User: The target is peptidoglycan-associated protein from Gammaproteobacteria: MAGCTSTKTEDESADTMQPMTEQPETVQPAEPAPAPEPVKPSVSTRDTLLFPINDVDTEELPGIFYFDFDQAIVKRSGHAELNKHAKALADDPSLRVRLEGHADERGTREYNLALGERRANAVKAYLMSQGALASQIEVISYGEEKPAVDGHNEAAWAKNRRVQIVYKK
The starting design is a 77-residue minibinder: DNREVYSQALDNAFENGKSYETIKRLIDFILEQSKDSIDMIEFLINFLKFYEKDDKNGKKLIKALKKYLKEKKKEAQ

Co-folded model of the target and the binder:
Amino acid sequence: MAGCTSTKTEDESADTMQPMTEQPETVQPAEPAPAPEPVKPSVSTRDTLLFPINDVDTEELPGIFYFDFDQAIVKRSGHAELNKHAKALADDPSLRVRLEGHADERGTREYNLALGERRANAVKAYLMSQGALASQIEVISYGEEKPAVDGHNEAAWAKNRRVQIVYKK
Amino acid sequence: DNREVYSQALDNAFENGKSYETIKRLIDFILEQSKDSIDMIEFLINFLKFYEKDDKNGKKLIKALKKYLKEKKKEAQ
Repeated sequence: MAGCTSTKTEDESADTMQPMTEQPETVQPAEPAPAPEPVKPSVSTRDTLLFPINDVDTEELPGIFYFDFDQAIVKRSGHAELNKHAKALADDPSLRVRLEGHADERGTREYNLALGERRANAVKAYLMSQGALASQIEVISYGEEKPAVDGHNEAAWAKNRRVQIVYKK
Repeated sequence: DNREVYSQALDNAFENGKSYETIKRLIDFILEQSKDSIDMIEFLINFLKFYEKDDKNGKKLIKALKKYLKEKKKEAQ
């Protein structure tokens, strides 16, 4: 039991008020900020997650996940990084993200809007399967309208078939 | 539709021993995407049968979904 300390036998019968004139001057400087707490993830100025590696150092956690042509399956190669995002979300319910879904240019704009949404929802489902809350995760699709790389070749298309995790400040 | 994706996410949750609450929230999200369609409820029940024998959360979720399915079918007349 966190009952802790013995009962205090101090009572109130004695005059608990001290004469005011005996108090030291009440002007106190502001206390310096306490030392930083042991580490937890934080949001960078670029809307990425800074994952602590010790008491003072952080590293930026990758937030882009790629997909094969016409698929919305989260690749196993992305699971380790997604698990870190999911842990950060699960450990801090105030943390919020937007998942931005994208497709390459092939197909209709309407089809690609739906594909981007399916991809973002796939990542959401994965994060939730690891403990993140639905209320922490907003989904948006840009379809083909915001390519990471311009081009009409497989090198460009592979970089455009993606979901980006954007942390909200 | 995203049934393969949802199956992958549910398998990951069960394989990693996630709590009943975590799996239930994922199922609620999946149902919301289909507006609680009878087809999706039936899909989830059939999927969860894989876990029914060896996982108490799987058994508990199937029971809840079967009850919900009966309610939905009564509403549809």
How does it sit on the target?

Reply: Every structure and outcome here is a prediction from modeled complexes, not a measurement. The binder lays its first two helices against a target helix and nearby loops. On its first helix, Glu4 touches the target's Ile73, Val5 meets Ile73 and Ala122, Gln8 hydrogen-bonds to the Val74 backbone, Ala9 rests on Ala125, and Ala13 on Ser129. On its second, Arg25 lies against Leu133, Leu26 against Ala125 and Ser129, and Phe29 across Asn121, Lys124, Ala125 and Met128. From the binder's loops, Asn2 reaches Arg118 and Lys18 reaches Gln130.

User: With that design as the running best, is Glu4Thr+Ala9Lys+Arg25Leu expected to keep, gain or lose binding?

Reply: It is predicted to lose a great deal. The variant has no reliable placement, so its new contacts are unknown. The mutations alter the binder residues facing the target's Ile73, Ala125 and Leu133. A long, charged lysine where two alanines meet looks awkward, but this round cannot separate the three effects.

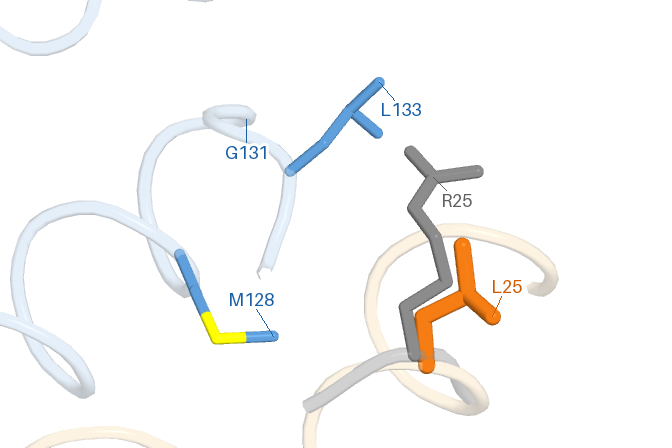
Arg25Leu is overlaid on the earlier pose near Met128, Gly131 and Leu133, with the old side chain gray, the new one orange and target residues blue. In every panel, a dashed line is a polar contact in that particular model; the text counts only contacts that most of the models share.

User: Does Ala9Gly+Leu26Ile+Phe29Tyr bind more tightly or more loosely than the running best?

Reply: Far more loosely, by prediction, and no trustworthy pose emerges. All three original residues touch the target's Ala125. Glycine removes a methyl group and tends to destabilize helices, isoleucine branches closer to the backbone than leucine, and tyrosine adds a hydroxyl that needs a partner. Any of these could disturb the fit.

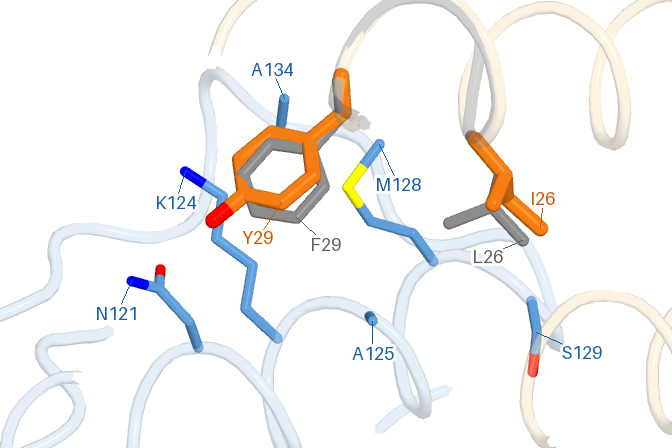
Phe29Tyr and Leu26Ile are overlaid on the earlier pose beside Asn121, Lys124, Ala125, Met128 and Ser129.

User: In which direction does Thr22Val shift affinity?

Reply: Upward; predicted affinity rises. Thr22, on the binder's second helix, only grazes the target's Met128, Ser129 and Gly131, whereas valine settles against Gly131. The shape is nearly the same, with a methyl replacing the hydroxyl, so a nonpolar group probably sits better on the backbone that glycine leaves exposed. This variant becomes the running best.

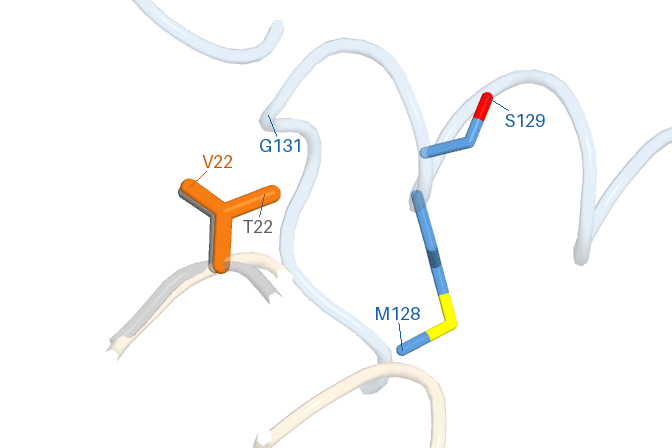
Thr22Val is shown with Met128, Ser129 and Gly131.

User: Does Arg25Tyr give the target a stronger partner than the running best?

Reply: No, a much weaker one is predicted. The binder's Arg25 lies along the target's Leu133, and with tyrosine the complex has no dependable arrangement. Arginine can bend its hydrocarbon stem over a leucine while keeping its charge in water, which a rigid ring may be unable to imitate. Arg25 stays.

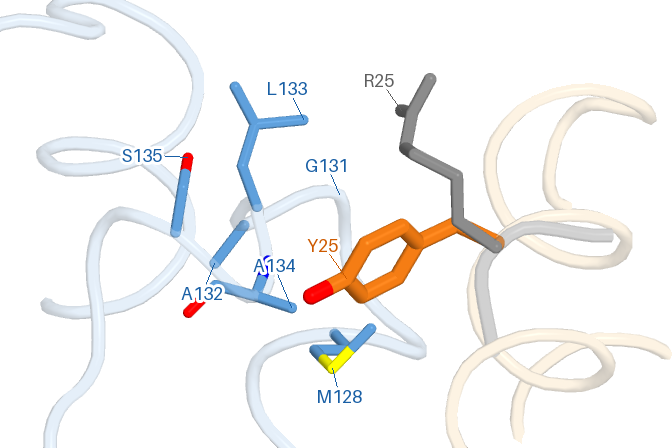
Arg25Tyr is overlaid on the earlier pose near Met128, Gly131, Leu133 and Ala134.

User: Does Glu4Ile improve recognition of the target?

Reply: No, predicted recognition is about the same. Glu4, early in the binder's first helix, touches the target's Ile73, while isoleucine makes no lasting contact. That suggests the contact contributes little, and that a hydrophobic side chain does not automatically engage a hydrophobic neighbor. The running best keeps Glu4.

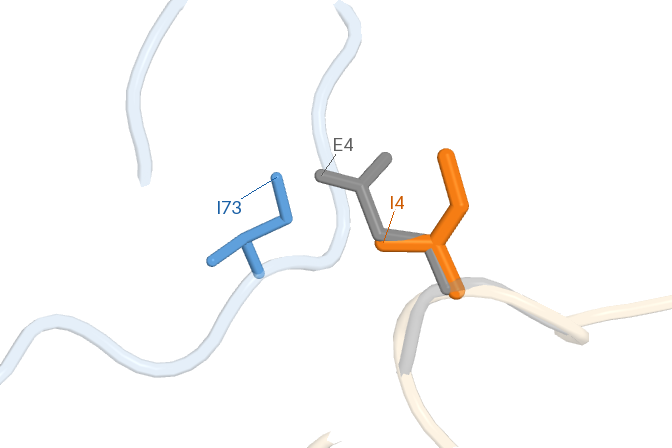
Glu4Ile is shown beside Ile73.

User: Is Ala9Lys on its own tolerated without loss of affinity?

Reply: No, predicted affinity falls sharply. The binder's Ala9 rests on the target's Ala125, and the lysine variant finds no convincing pose. The helices probably approach too closely here for a long side chain or a buried charge. This mutation could account for the first round's loss, though that does not clear its companions.

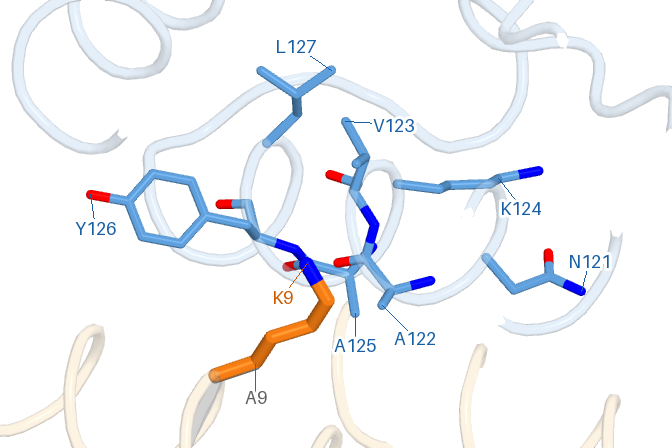
Ala9Lys is overlaid on the earlier pose beside the target stretch from Asn121 to Leu127.

User: Is Asn2Tyr+Asn12Phe+Ala13Trp expected to keep, gain or lose binding?

Reply: It is expected to lose heavily. In the running best, Asn2 touches the target's Arg118, Asn12 hydrogen-bonds to Ser129, and Ala13 sits against that same serine. With aromatic rings at all three positions, the binder cannot be placed with confidence. Crowding near Ser129 is plausible, but no single mutation can be blamed.

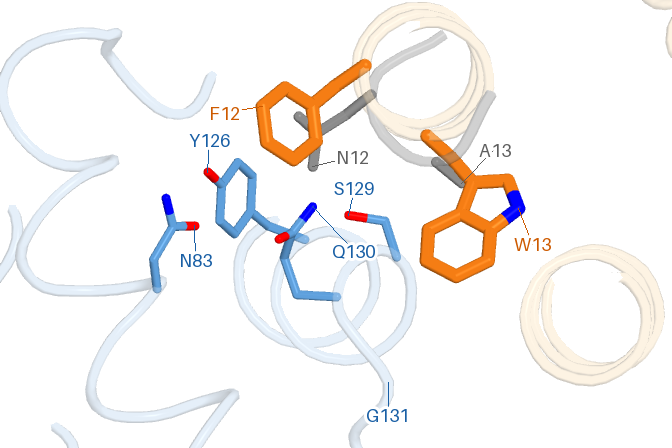
Asn12Phe and Ala13Trp are overlaid on the earlier pose near Tyr126, Ser129, Gln130 and Gly131.

User: Does Val5Leu bind more tightly or more loosely than the running best?

Reply: More loosely, in the prediction. The binder's Val5 nestles among the target's Ala72, Ile73 and Ala122. Leucine keeps Ala122 but trades the loop residues for Asn121. On the binder's second helix, Leu26 loses Ala125, and Phe29 loses both Asn121 and Ala125. The longer side chain seems to prop the surfaces apart, so Val5 stays.

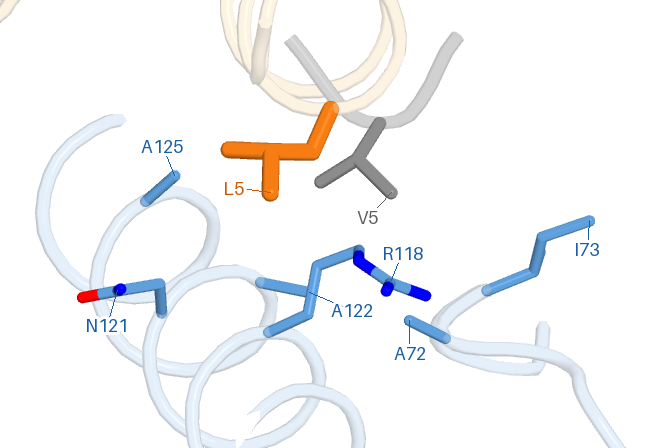
Val5Leu is shown with Ala72, Ile73, Asn121, Ala122 and Ala125.

User: Which way does Arg25Trp+Phe29Trp+Gln33Ser move affinity?

Reply: Steeply downward, as modeled, with no reliable pose. These positions line the binder's second helix: Arg25 meets the target's Leu133, Phe29 covers the patch around Ala125 and Met128, and Gln33 hydrogen-bonds to Asn121. The tryptophans may be too bulky, and serine may be too short to reach Asn121, but their effects cannot be separated.

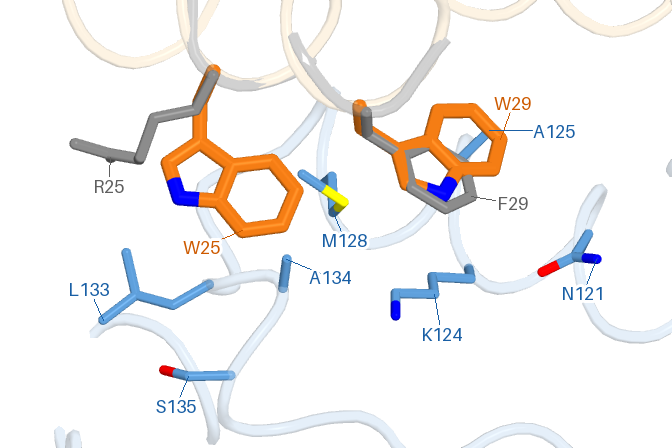
Phe29Trp and Arg25Trp are overlaid on the earlier pose near Asn121, Lys124, Ala125, Met128 and Leu133.

User: Does Asn12Ala give the target a stronger partner?

Reply: Yes, a stronger one is predicted. The binder's Asn12 gives up its hydrogen bond to the target's Ser129. Alanine instead lies against Tyr126, and its backbone hydrogen-bonds to Gln130. A small, helix-favoring residue probably allows a snugger fit, worth more than the original bond. The running best now carries Asn12Ala and Thr22Val.

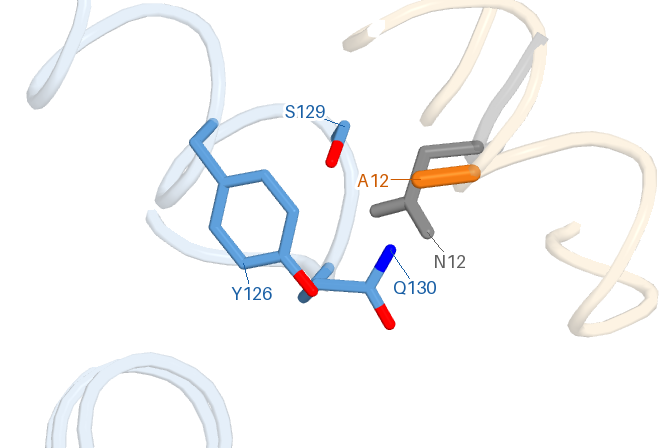
Asn12Ala is shown with Tyr126, Ser129 and Gln130.

User: Does Val5Arg improve recognition?

Reply: No, predicted recognition becomes far worse. Arginine keeps valine's contacts with the target's Ala72 and Ala122, loses Ile73, and presses against Arg118, bringing positive charges together. The binder's Tyr6 picks up Ala125, without making up the loss. Repulsion probably compounds the size problem suggested by leucine, and the mutation is dropped.

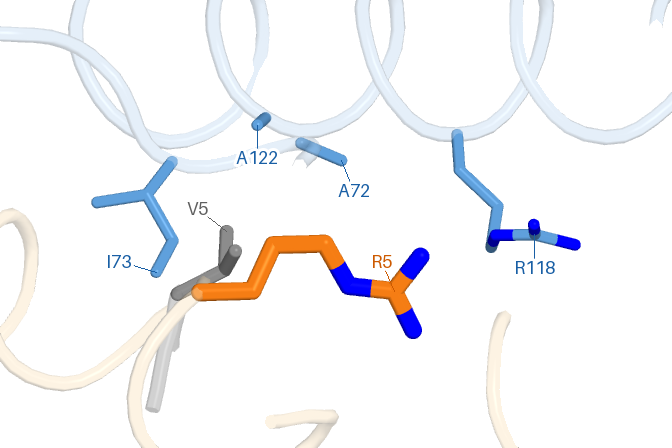
Val5Arg is shown with Ala72, Ile73, Arg118 and Ala122.

User: Is Arg3Lys tolerated without loss of affinity?

Reply: Yes, predicted affinity is essentially unchanged. Neither side chain at this position on the binder's first helix holds a contact with the target, and the positive charge is preserved. The binder's Tyr6 again reaches the target's Ala125, with no evident benefit. The running best retains Arg3.

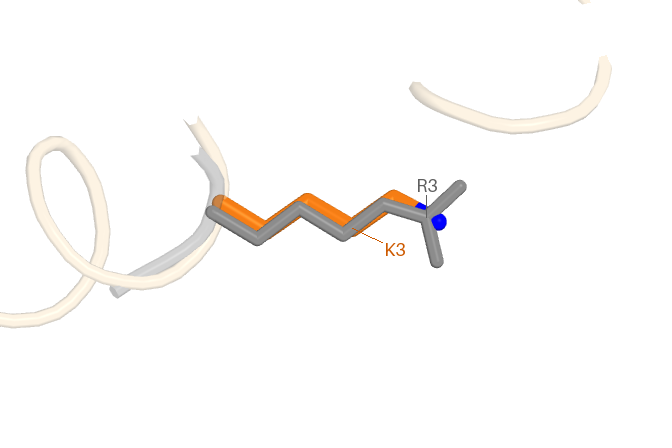
Arg3Lys is shown with no target residue close enough to draw.

User: Is Ile23Leu expected to keep, gain or lose binding?

Reply: It is expected to keep it at about the same level. Position 23 is on the binder's second helix, and neither residue engages the target consistently. Exchanging similar hydrophobic side chains away from the interface probably leaves the binding face intact. Ile23 stays.

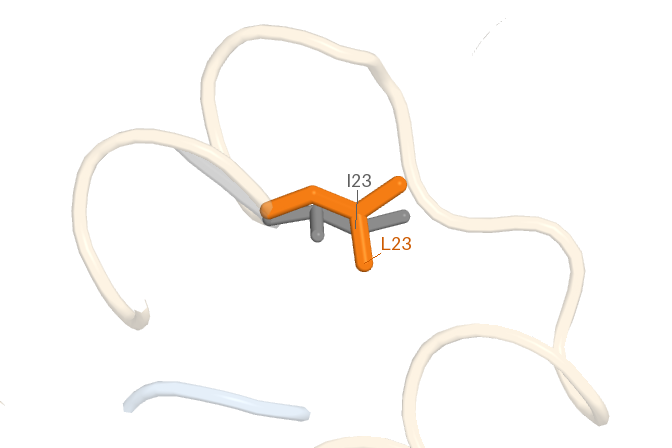
Ile23Leu is shown with no target residue in range.

User: Does Phe29Leu bind more tightly or more loosely than the running best?

Reply: Much more loosely, according to the prediction. In the running best, Phe29 spans the target's Lys124, Ala125 and Met128. Leucine still touches Lys124 and Met128 but misses Ala125. Being hydrophobic is apparently not enough: the broad, flat ring seems needed to cover the space above that alanine. Phe29 is kept.

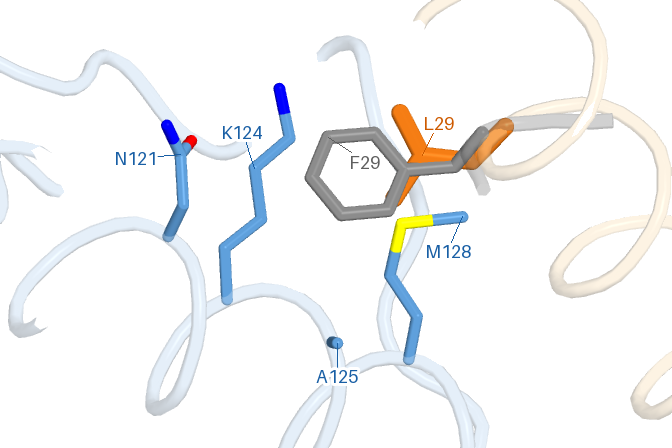
Phe29Leu is shown with Asn121, Lys124, Ala125 and Met128.

User: In which direction does Val5Ala+Ser7Ala+Lys18Arg shift affinity?

Reply: Upward; predicted affinity rises, and this becomes the running best. Ala5 keeps the target's Ala122 while releasing Ala72 and Ile73. Position 7 has no persistent target contact before or after, though alanine may steady the helix. In the binder's loop, Arg18 lies against Gln130 as lysine does and adds a hydrogen bond to it.

The binder also shifts position. Its Asn2 now touches the target's Arg118 and hydrogen-bonds to that residue's backbone, Tyr6 meets Ala125, and Ala12 loses its backbone bond to Gln130. Less bulk at position 5 may let the helix reseat, but the gain can only be credited to the mutations together.

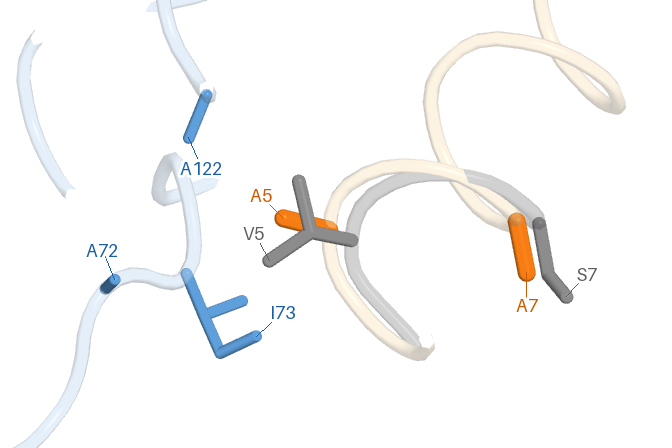
Val5Ala and Ser7Ala are shown with Ala72, Ile73 and Ala122.

User: Which design is best overall?

Reply: The one carrying Val5Ala+Ser7Ala+Asn12Ala+Lys18Arg+Thr22Val. It is predicted to bind far better than the start, and its interface is modeled with confidence.

Its sequence is: DNREAYAQALDAAFENGRSYEVIKRLIDFILEQSKDSIDMIEFLINFLKFYEKDDKNGKKLIKALKKYLKEKKKEAQ

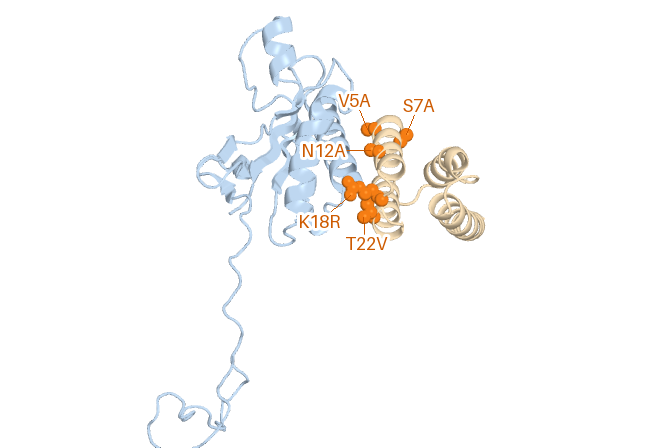
The whole final complex is shown with the target pale blue, the binder pale orange and the side chains that differ from the start as orange spheres.

User: What does this target want from a binder?

Reply: The predictions favor small side chains on the binder's first helix, close against the target helix: Ala5 on Ala122, Ala9 on Ala125, Ala12 on Tyr126 and Ala13 on Ser129. The support is most direct at positions 9 and 12, since Ala5 arrives in a group and Ala13 is never varied alone.

On the second helix they favor nonpolar cover, with Val22 on the target's Gly131, Leu26 on Ala125 and Ser129, and especially the Phe29 ring over Asn121, Lys124, Ala125 and Met128. Flexible Arg25 suits Leu133. Polar groups border this core in the final model, where the binder's Asn2 hydrogen-bonds to the Arg118 backbone, Asn16 and Arg18 to Gln130, and Gln33 to Asn121.

The swaps tried at binder positions 3, 4 and 23 make little predicted difference. The predictions argue against lengthening the side chains at 5 or 9, placing positive charge beside the target's Arg118, putting a ring at 25, or trading the ring at 29 for a smaller side chain.